Designing a minibinder against a plasmid stabilization protein

A phenylalanine stands out on the helical face of our target, a plasmid stabilization protein. It is the only aromatic residue in a site otherwise made of aliphatic, polar and charged side chains. Every structure and outcome here reflects how a computational model sees the interface, and none comes from an experiment.

The target sequence is: MIYRVIVTARANADTIEAFRFKIEQSTQAAARWLAGLEKAIAKLSKFPERHPVAEEESERLGITLRQMIYGKKPGTYRLLFSIEDDAVVLHFIRHSARNLIDPGED

The starting binder, 90 residues long, is: EEDLEFDFDEPHPPSEISRFARELLRRWKRRMERQKAALAAAVAAGRRSRDEDLSPEEVERENAELMRIINEIEAELEELERELEELEAQ

A model of the two together, with the target as the first chain:
């Protein structure tokens, strides 16, 4: 099944905040990041259930949230989403804790 | 919807990079507008309970807050587009 992907107001705000941060470093880095983010979001339309449940966030909010990791270390992001009827709802785009304390990975 | 492709492994002048970034922001903005319109239509039609126990006043208040947040995001996107336009001119 192919799901519609809905980006909430909060996830839009998260994206803009991240994009502004990237522009301060490099317009090319920001453009690369946003272009890749759009592709990652589109991938949520297929088999969204394969992504692991974000247990702390799910408990806190009382709904099942799953996460997809986007990007390359050290600047990875967590895409936190729920699966509704025929849609994936992307609720948050947050810096991974990995951006501060994650072990190195390729 | 247009497919935006850009070869980031190739050297480009800064103005071309800024132009591509602006086009990405415009595409993001268009998606946001479509989803805003779809949400407004669903709410008006009474489809899809957001929270089944909300009163009509609570629903209206949530919709107004959501719309305020969306308008603020749109204003920030427009500001980013202007900033990229200025960078492109350098």
């Amino acid at each position: 099944m192919i799901y519609r992907v809905i980006v909430t107001a909060r996830a839009n705000a998260d994206t803009i905040e991240a994009f502004r941060f990237k522009i301060e470093q490099s317009t090319q880095a920001a453009a690369r990041w946003l272009a890749g983010l759009e592709k990652a979001i589109a991938k949520l339309s297929k088999f969204p259930e394969r992504h692991p449940v974000a247990e702390e966030e799910s408990e806190r909010l009382g709904i099942t949230l799953r996460q997809m990791i986007y990007g390359k270390k050290p600047g990875t992001y967590r895409l936190l989403f729920s699966i509704e009827d025929d849609a994936v709802v992307l609720h948050f785009i947050r810096h991974s804790a990995r951006n501060l304390i994650d072990p190195g990975e390729d | 919807e247009e497919d935006l492709e850009f070869d980031f492994d190739e050297p480009h002048p800064p103005s071309e990079i800024s132009r591509f970034a602006r086009e990405l922001l415009r595409r993001w903005k268009r998606r946001m507008e479509r989803q805003k319109a779809a949400l407004a239509a669903a709410v008006a039609a009474g489809r899809r309970s957001r929270d089944e126990d909300l009163s009509p006043e609570e629903v209206e208040r949530e919709n107004a807050e959501l719309m305020r947040i969306i308008n603020e995001i749109e204003a920030e996107l427009e500001e980013l587009e202007r900033e990229l336009e200025e960078l492109e001119a350098q």

The binder's first helix lays L24, L25 and W28 across the site, with L25 against that phenylalanine, target F19. Its second helix follows the target from A9 to I23, and an N-terminal loop reaches target Q28 and R32. Each step modifies the parent, meaning the best design so far, and is judged against it.

We begin with R27->Y in the first helix, where the arginine forms a salt bridge with target E38. The predicted effect is to reduce binding. The tyrosine still lies against target E38 and hydrogen-bonds to it, but a neutral hydroxyl is probably a poorer partner for the carboxylate than a positive charge.

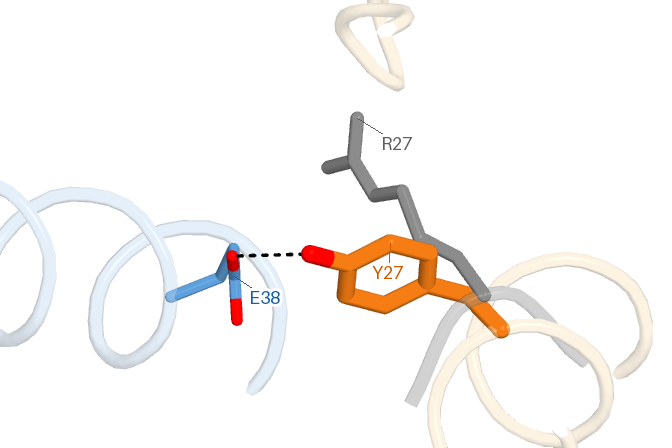
R27->Y beside target E38, with the old side chain in gray, the new one in orange and target residues in blue. The close-ups each come from a single predicted structure, whose polar contacts are dashed; only those that persist from model to model count as bonds in the text.

F20->W enlarges a first-helix ring that only grazes target A31 and A35. This leaves the modelled hold on the target far looser. The binder can no longer be placed reliably, so there are no new contacts to read; perhaps the indole is too bulky to fit against the target helix.

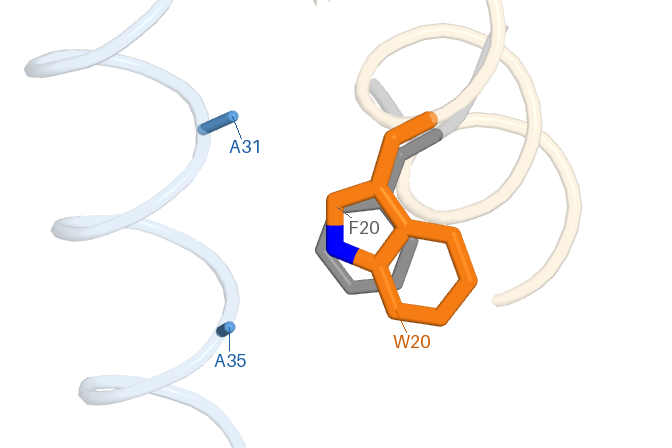
F20->W near target A31 and A35.

F8->I/E76->N alters a loop phenylalanine that rests on target Q28, A31 and R32, and a second-helix glutamate that brushes target I16 and R20. With both applied, predicted binding falls steeply. I8 loses target A31 and the backbone hydrogen bond to target R32, while N76 stays peripheral. The loop looks the likelier cause, though the changes are not separated.

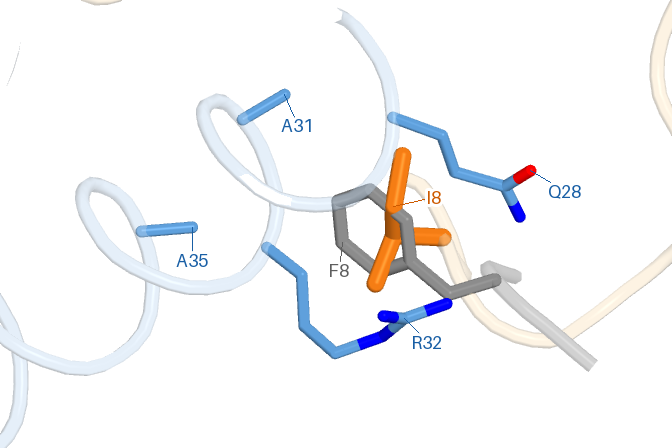
F8->I with target Q28, A31, R32 and A35.

L24->I swaps isomers in the first helix, where the leucine nestles among target A31, L34 and A35. The computed result is a large loss of binding, and no dependable arrangement of the complex emerges. Since hydrophobicity hardly differs, I suspect shape: isoleucine branches next to the backbone and may not reach into the same space.

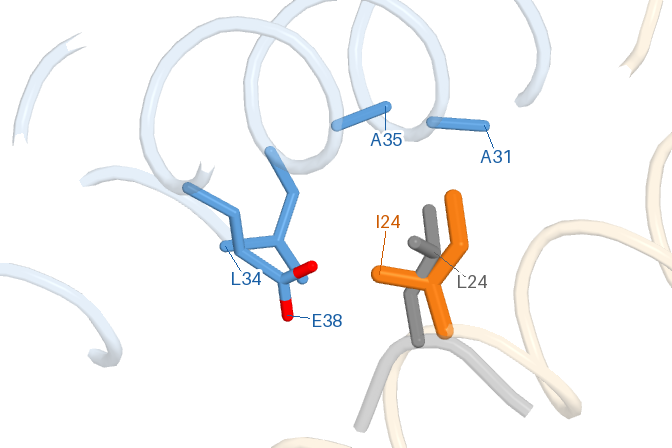
L24->I among target A31, L34, A35 and E38.

N71->D puts a charge at a second-helix position with no regular target contact. The predicted grip is tighter, and this variant becomes the parent. The aspartate makes no lasting contact either, so the interface does not explain the gain.

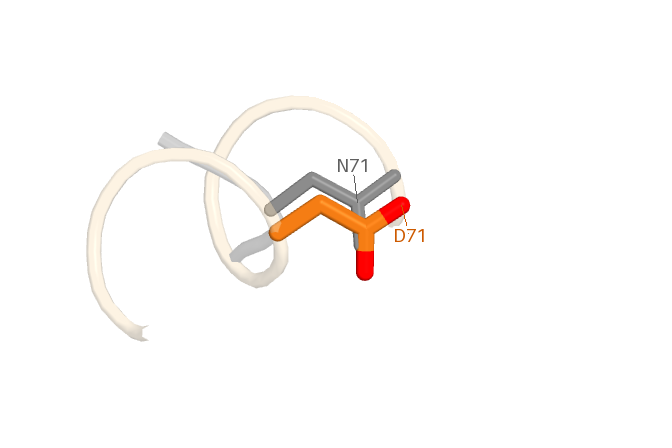
N71->D, with no target residue near enough to show.

E83->L replaces a second-helix glutamate that pairs with target R20. With this change, binding is expected to stay about level, and the parent stands. The leucine leans on target F19 and R20, while binder I73 loses contacts further up the helix. New nonpolar contact may roughly repay what is given up.

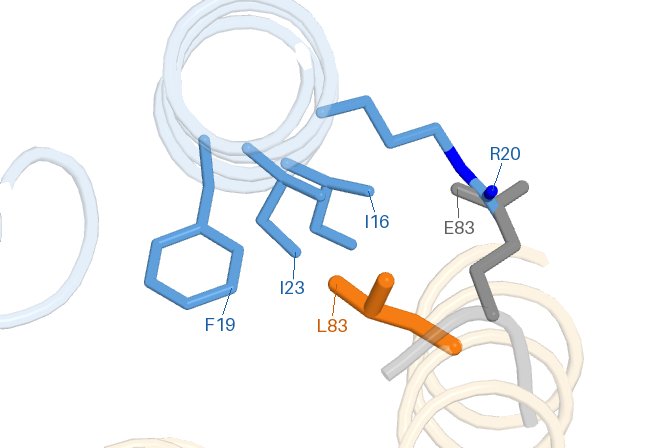
E83->L near target F19 and R20, with the old binder laid onto the new pose.

F8->Y adds a hydroxyl to the loop ring lying against target Q28, A31 and R32. Its effect is to cut predicted binding sharply. The tyrosine keeps the backbone hydrogen bond to target Q28, but loses its packing there and the backbone bond to target R32. Isoleucine lost that bond too, which suggests that phenylalanine seats the loop particularly well.

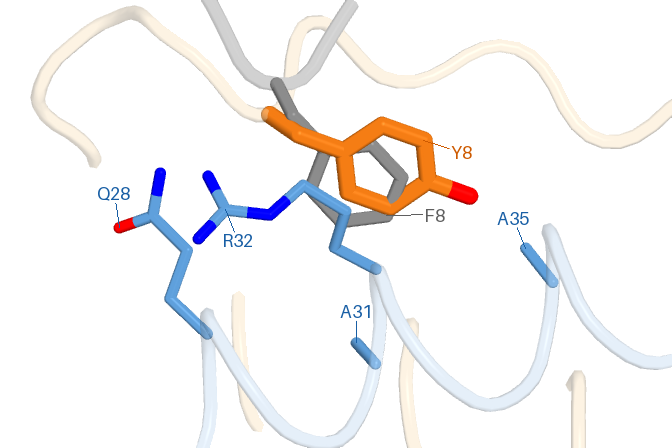
F8->Y with target Q28, A31, R32 and A35.

D51->F/I69->E changes an aspartate in the loop between the helices, which has no settled target partner, and a second-helix isoleucine that skims target A9. The modelled hold becomes tighter, and both changes join N71->D in the parent. F51 lies on target strand residues I6, E84 and V89, while E69 meets target I16 and forms a salt bridge with target R20. The binder shifts, bringing its E52 to target T8 and the backbone of A9, and its L66 to target N12, which binder I73 leaves. Covering the largely nonpolar strand patch and pairing the charges could both help, and neither change can take the credit alone.

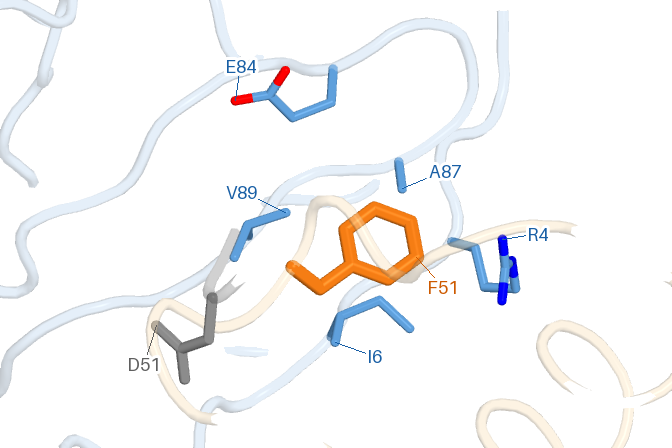
D51->F near target I6, E84 and V89, with the old binder laid onto the new pose.

S18->T adds a methyl group to a first-helix serine at the fringe of target T27. Once it is applied, computed binding goes down. The threonine remains marginal, but the binder moves, separating its R50, F51 and E52 from target E84, V89 and T8, respectively. A beta-branched residue may sit awkwardly in this helix and disturb the docking.

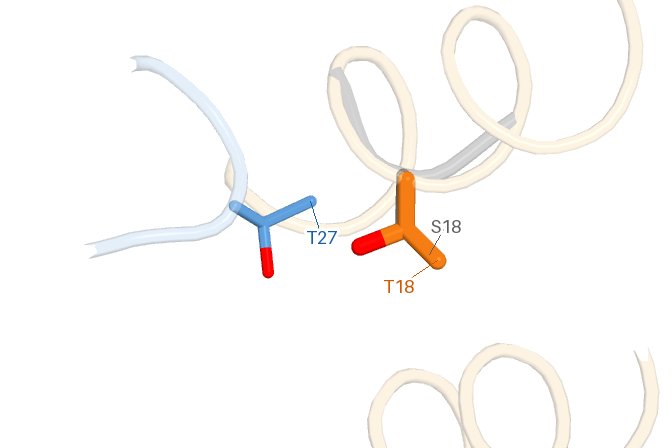
S18->T beside target T27.

A75->D alters a second-helix alanine that does not engage the target. It does essentially nothing to predicted binding and is not kept. The aspartate also stays clear, and although binder R50 loses its salt bridge to target E84, that pair seems to matter little by itself.

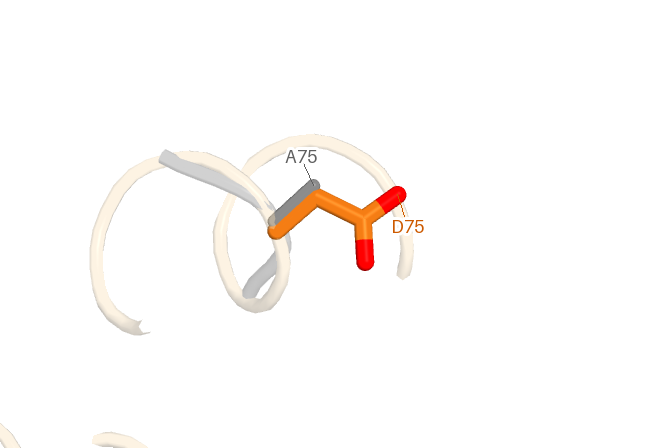
A75->D, with no target residue close enough to draw.

E62->L/I70->A changes the second helix, where E62 grazes target A9 and I70 rests against target I16. The pair leaves the predicted hold much looser. Neither new residue keeps in touch with the target, and binder F51 and E52 lose their contacts with target V89, T8 and A9. Shortening I70 plausibly removes a hydrophobic support, but this step alone cannot assign the loss.

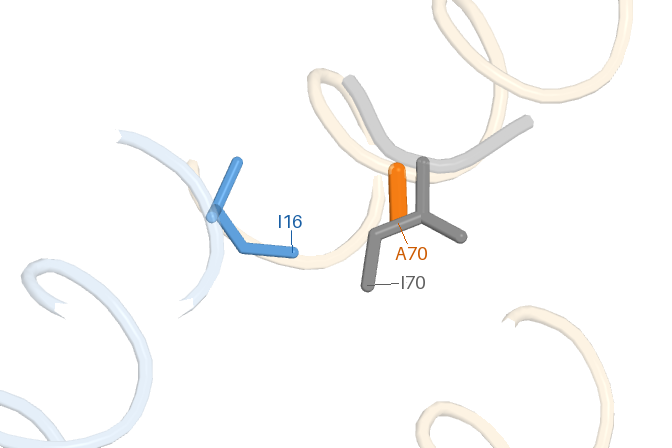
I70->A beside target I16.

N63->H replaces a second-helix asparagine lying just within reach of target A9 and N12. With histidine there, modelled binding stays roughly flat, so the parent is retained. H63 finds no stable partner, and binder R50 and E52 lose their target contacts. Evidently those loop contacts can lapse without much predicted cost.

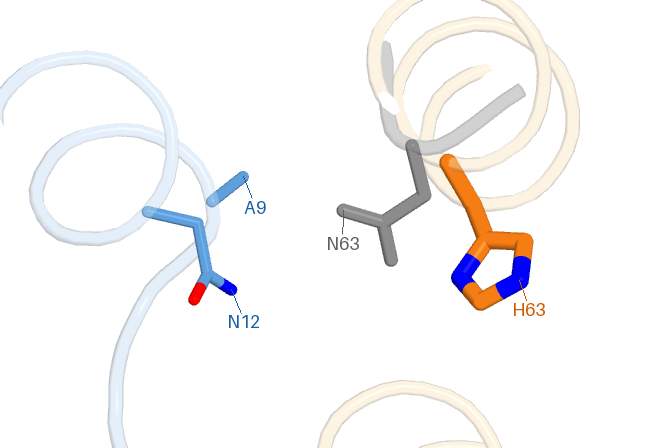
N63->H near target A9 and N12.

E60->K/E62->L removes acidic residues from the second helix, E60 away from the interface and E62 at the edge of target A9. The expected effect on binding is negligible, and neither is carried forward. K60 stays free, while L62 now settles against target A9. Its tolerance here points toward I70->A as the cause of the earlier drop, unless K60 is compensating.

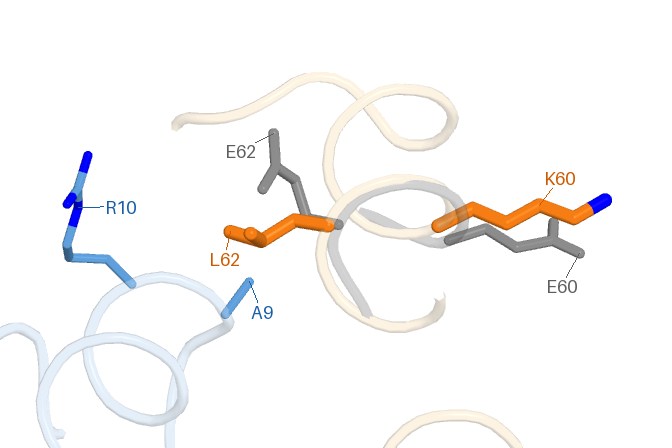
E60->K/E62->L with target A9 and R10.

E16->A trims a first-helix glutamate that has no persistent contact with the target. The computed grip loosens. The alanine makes no contact either, and nothing else at the interface visibly differs, so the contacts offer no explanation.

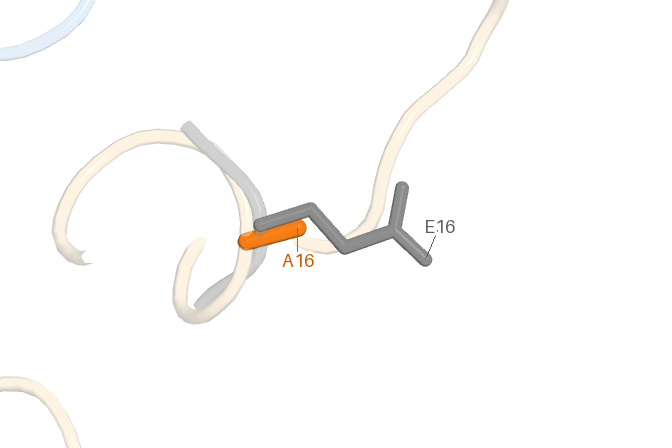
E16->A, with no target residue within drawing range.

Q35->L/I70->Y involves both helices: Q35 hydrogen-bonds to the backbone of target V5 and V7 and touches target I6, while I70 sits on target I16. When both are made, predicted binding drops a long way. L35 only brushes the strand, Y70 moves to target A9, and the binder shifts. Leucine's side chain cannot hydrogen-bond to a strand edge, and tyrosine, like alanine before it, gives up target I16; either could be responsible.

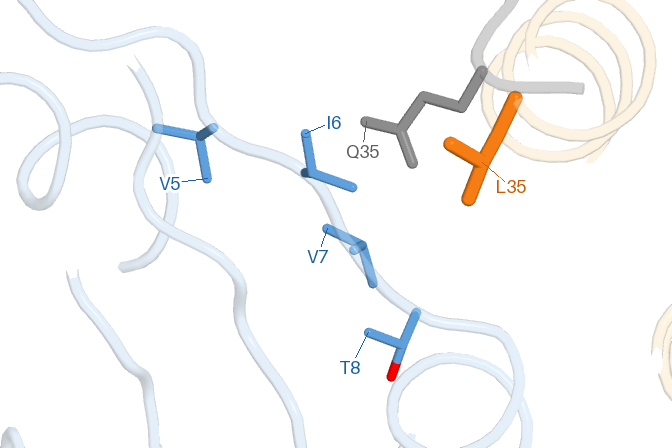
Q35->L along target V5, I6, V7 and T8.

I17->N/L77->Y replaces a first-helix isoleucine against target T27 and Q28, and a second-helix leucine against target I23. Together they reduce modelled binding. N17 keeps the same neighbours, but Y77 lies by target I16 and hydrogen-bonds to target N12 in a shifted pose. Binder W28 loses its own bond to that asparagine, and binder R31 its salt bridge to target E38. The tyrosine may be drawing the binder out of register, though N17 could contribute.

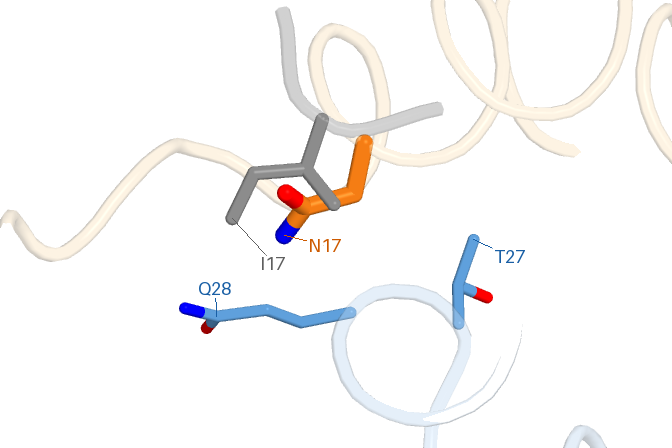
I17->N beside target T27 and Q28.

L25->I/E52->Q alters the first-helix leucine on target F19 and the loop glutamate that touches target T8 and bonds to the backbone of target A9. The predicted hold is looser. I25 scarcely reaches the ring, Q52 disengages, and the binder moves so that its W28 loses target L37 and E38. Since the E52 contacts lapsed harmlessly with N63->H, I lean toward the isoleucine's branching as the cause, without proof.

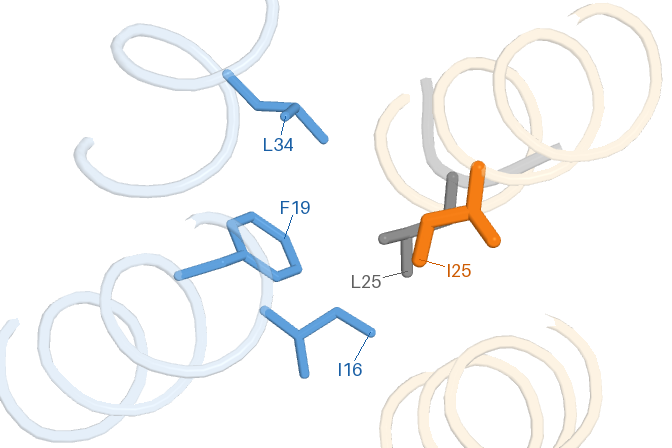
L25->I among target I16, F19 and L34.

L66->F puts a ring where a second-helix leucine fits among target N12, A13 and I16. With this change, binding is predicted to decline. The phenylalanine only skims target V7 and A9, the pose shifts, and binder F51 loses target V89. The space probably suits a leucine better than a broad, rigid ring.

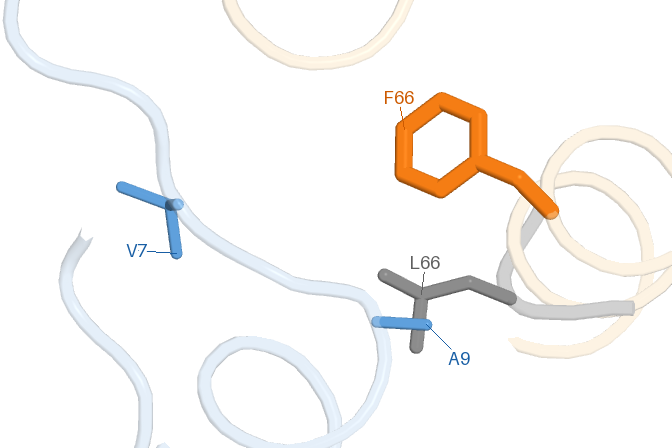
L66->F near target V7 and A9, with the old binder laid onto the new pose.

E62->D/L66->E shortens the glutamate bordering target A9 and puts a charge in place of that same leucine on target N12, A13 and I16. The computed effect is weaker binding. D62 is out of contact, E66 merely grazes target T8 and A9, and the binder slides again. Burying a carboxylate is likely unfavourable, and both replacements of L66 abandon its seat, although D62 may share the blame.

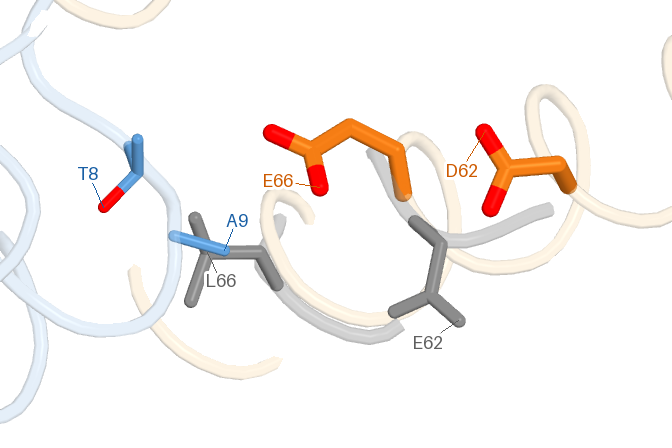
E62->D/L66->E near target T8 and A9, with the old binder laid onto the new pose.

The best design overall carries D51->F/I69->E/N71->D. It is predicted to bind far better than the starting binder, and its interface is modelled with confidence.

Its sequence is: EEDLEFDFDEPHPPSEISRFARELLRRWKRRMERQKAALAAAVAAGRRSRFEDLSPEEVERENAELMREIDEIEAELEELERELEELEAQ

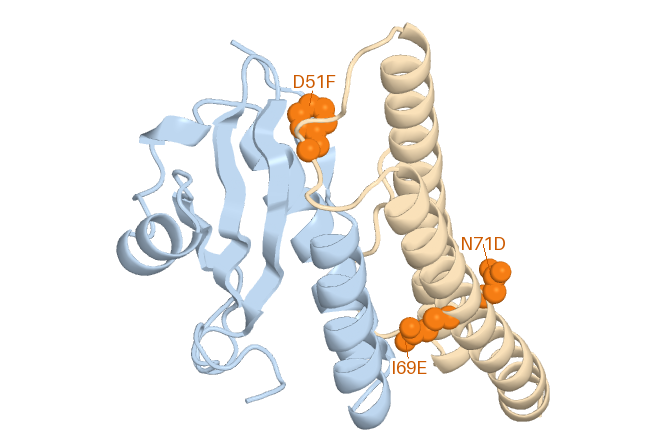
The whole final complex, with the target in pale blue, the binder in pale orange and the side chains of D51->F/I69->E/N71->D as orange spheres.

For this target, the predictions favor a closely fitted hydrophobic core. Binder L24 sits among target A31, L34 and A35, binder L25 meets target F19, and binder W28 spans target T15, L34, L37, E38 and I41 while hydrogen-bonding to target N12. From the second helix, aliphatic L66 and I70 cover target I16, with binder I73 and L77 continuing over target F19 and I23. Loop phenylalanines extend the interface, binder F8 by target Q28, A31 and R32, and binder F51 on the strand patch at target I6 and V89.

Around that core, the predictions favor matched polar partners: glutamine at binder position 35 for the target's strand backbone, arginine at 27 for target E38, and acidic residues at 9 and 69 for target R32 and R20. They also prefer binder E16 and D71, for reasons the contacts do not reveal. The things to avoid in the binder are extra bulk at positions 8, 20 and 66 and beta branching at 18 and 24. On the weaker evidence of paired changes, the same goes for beta branching at 25, a charge at 66, and giving up Q35 or I70.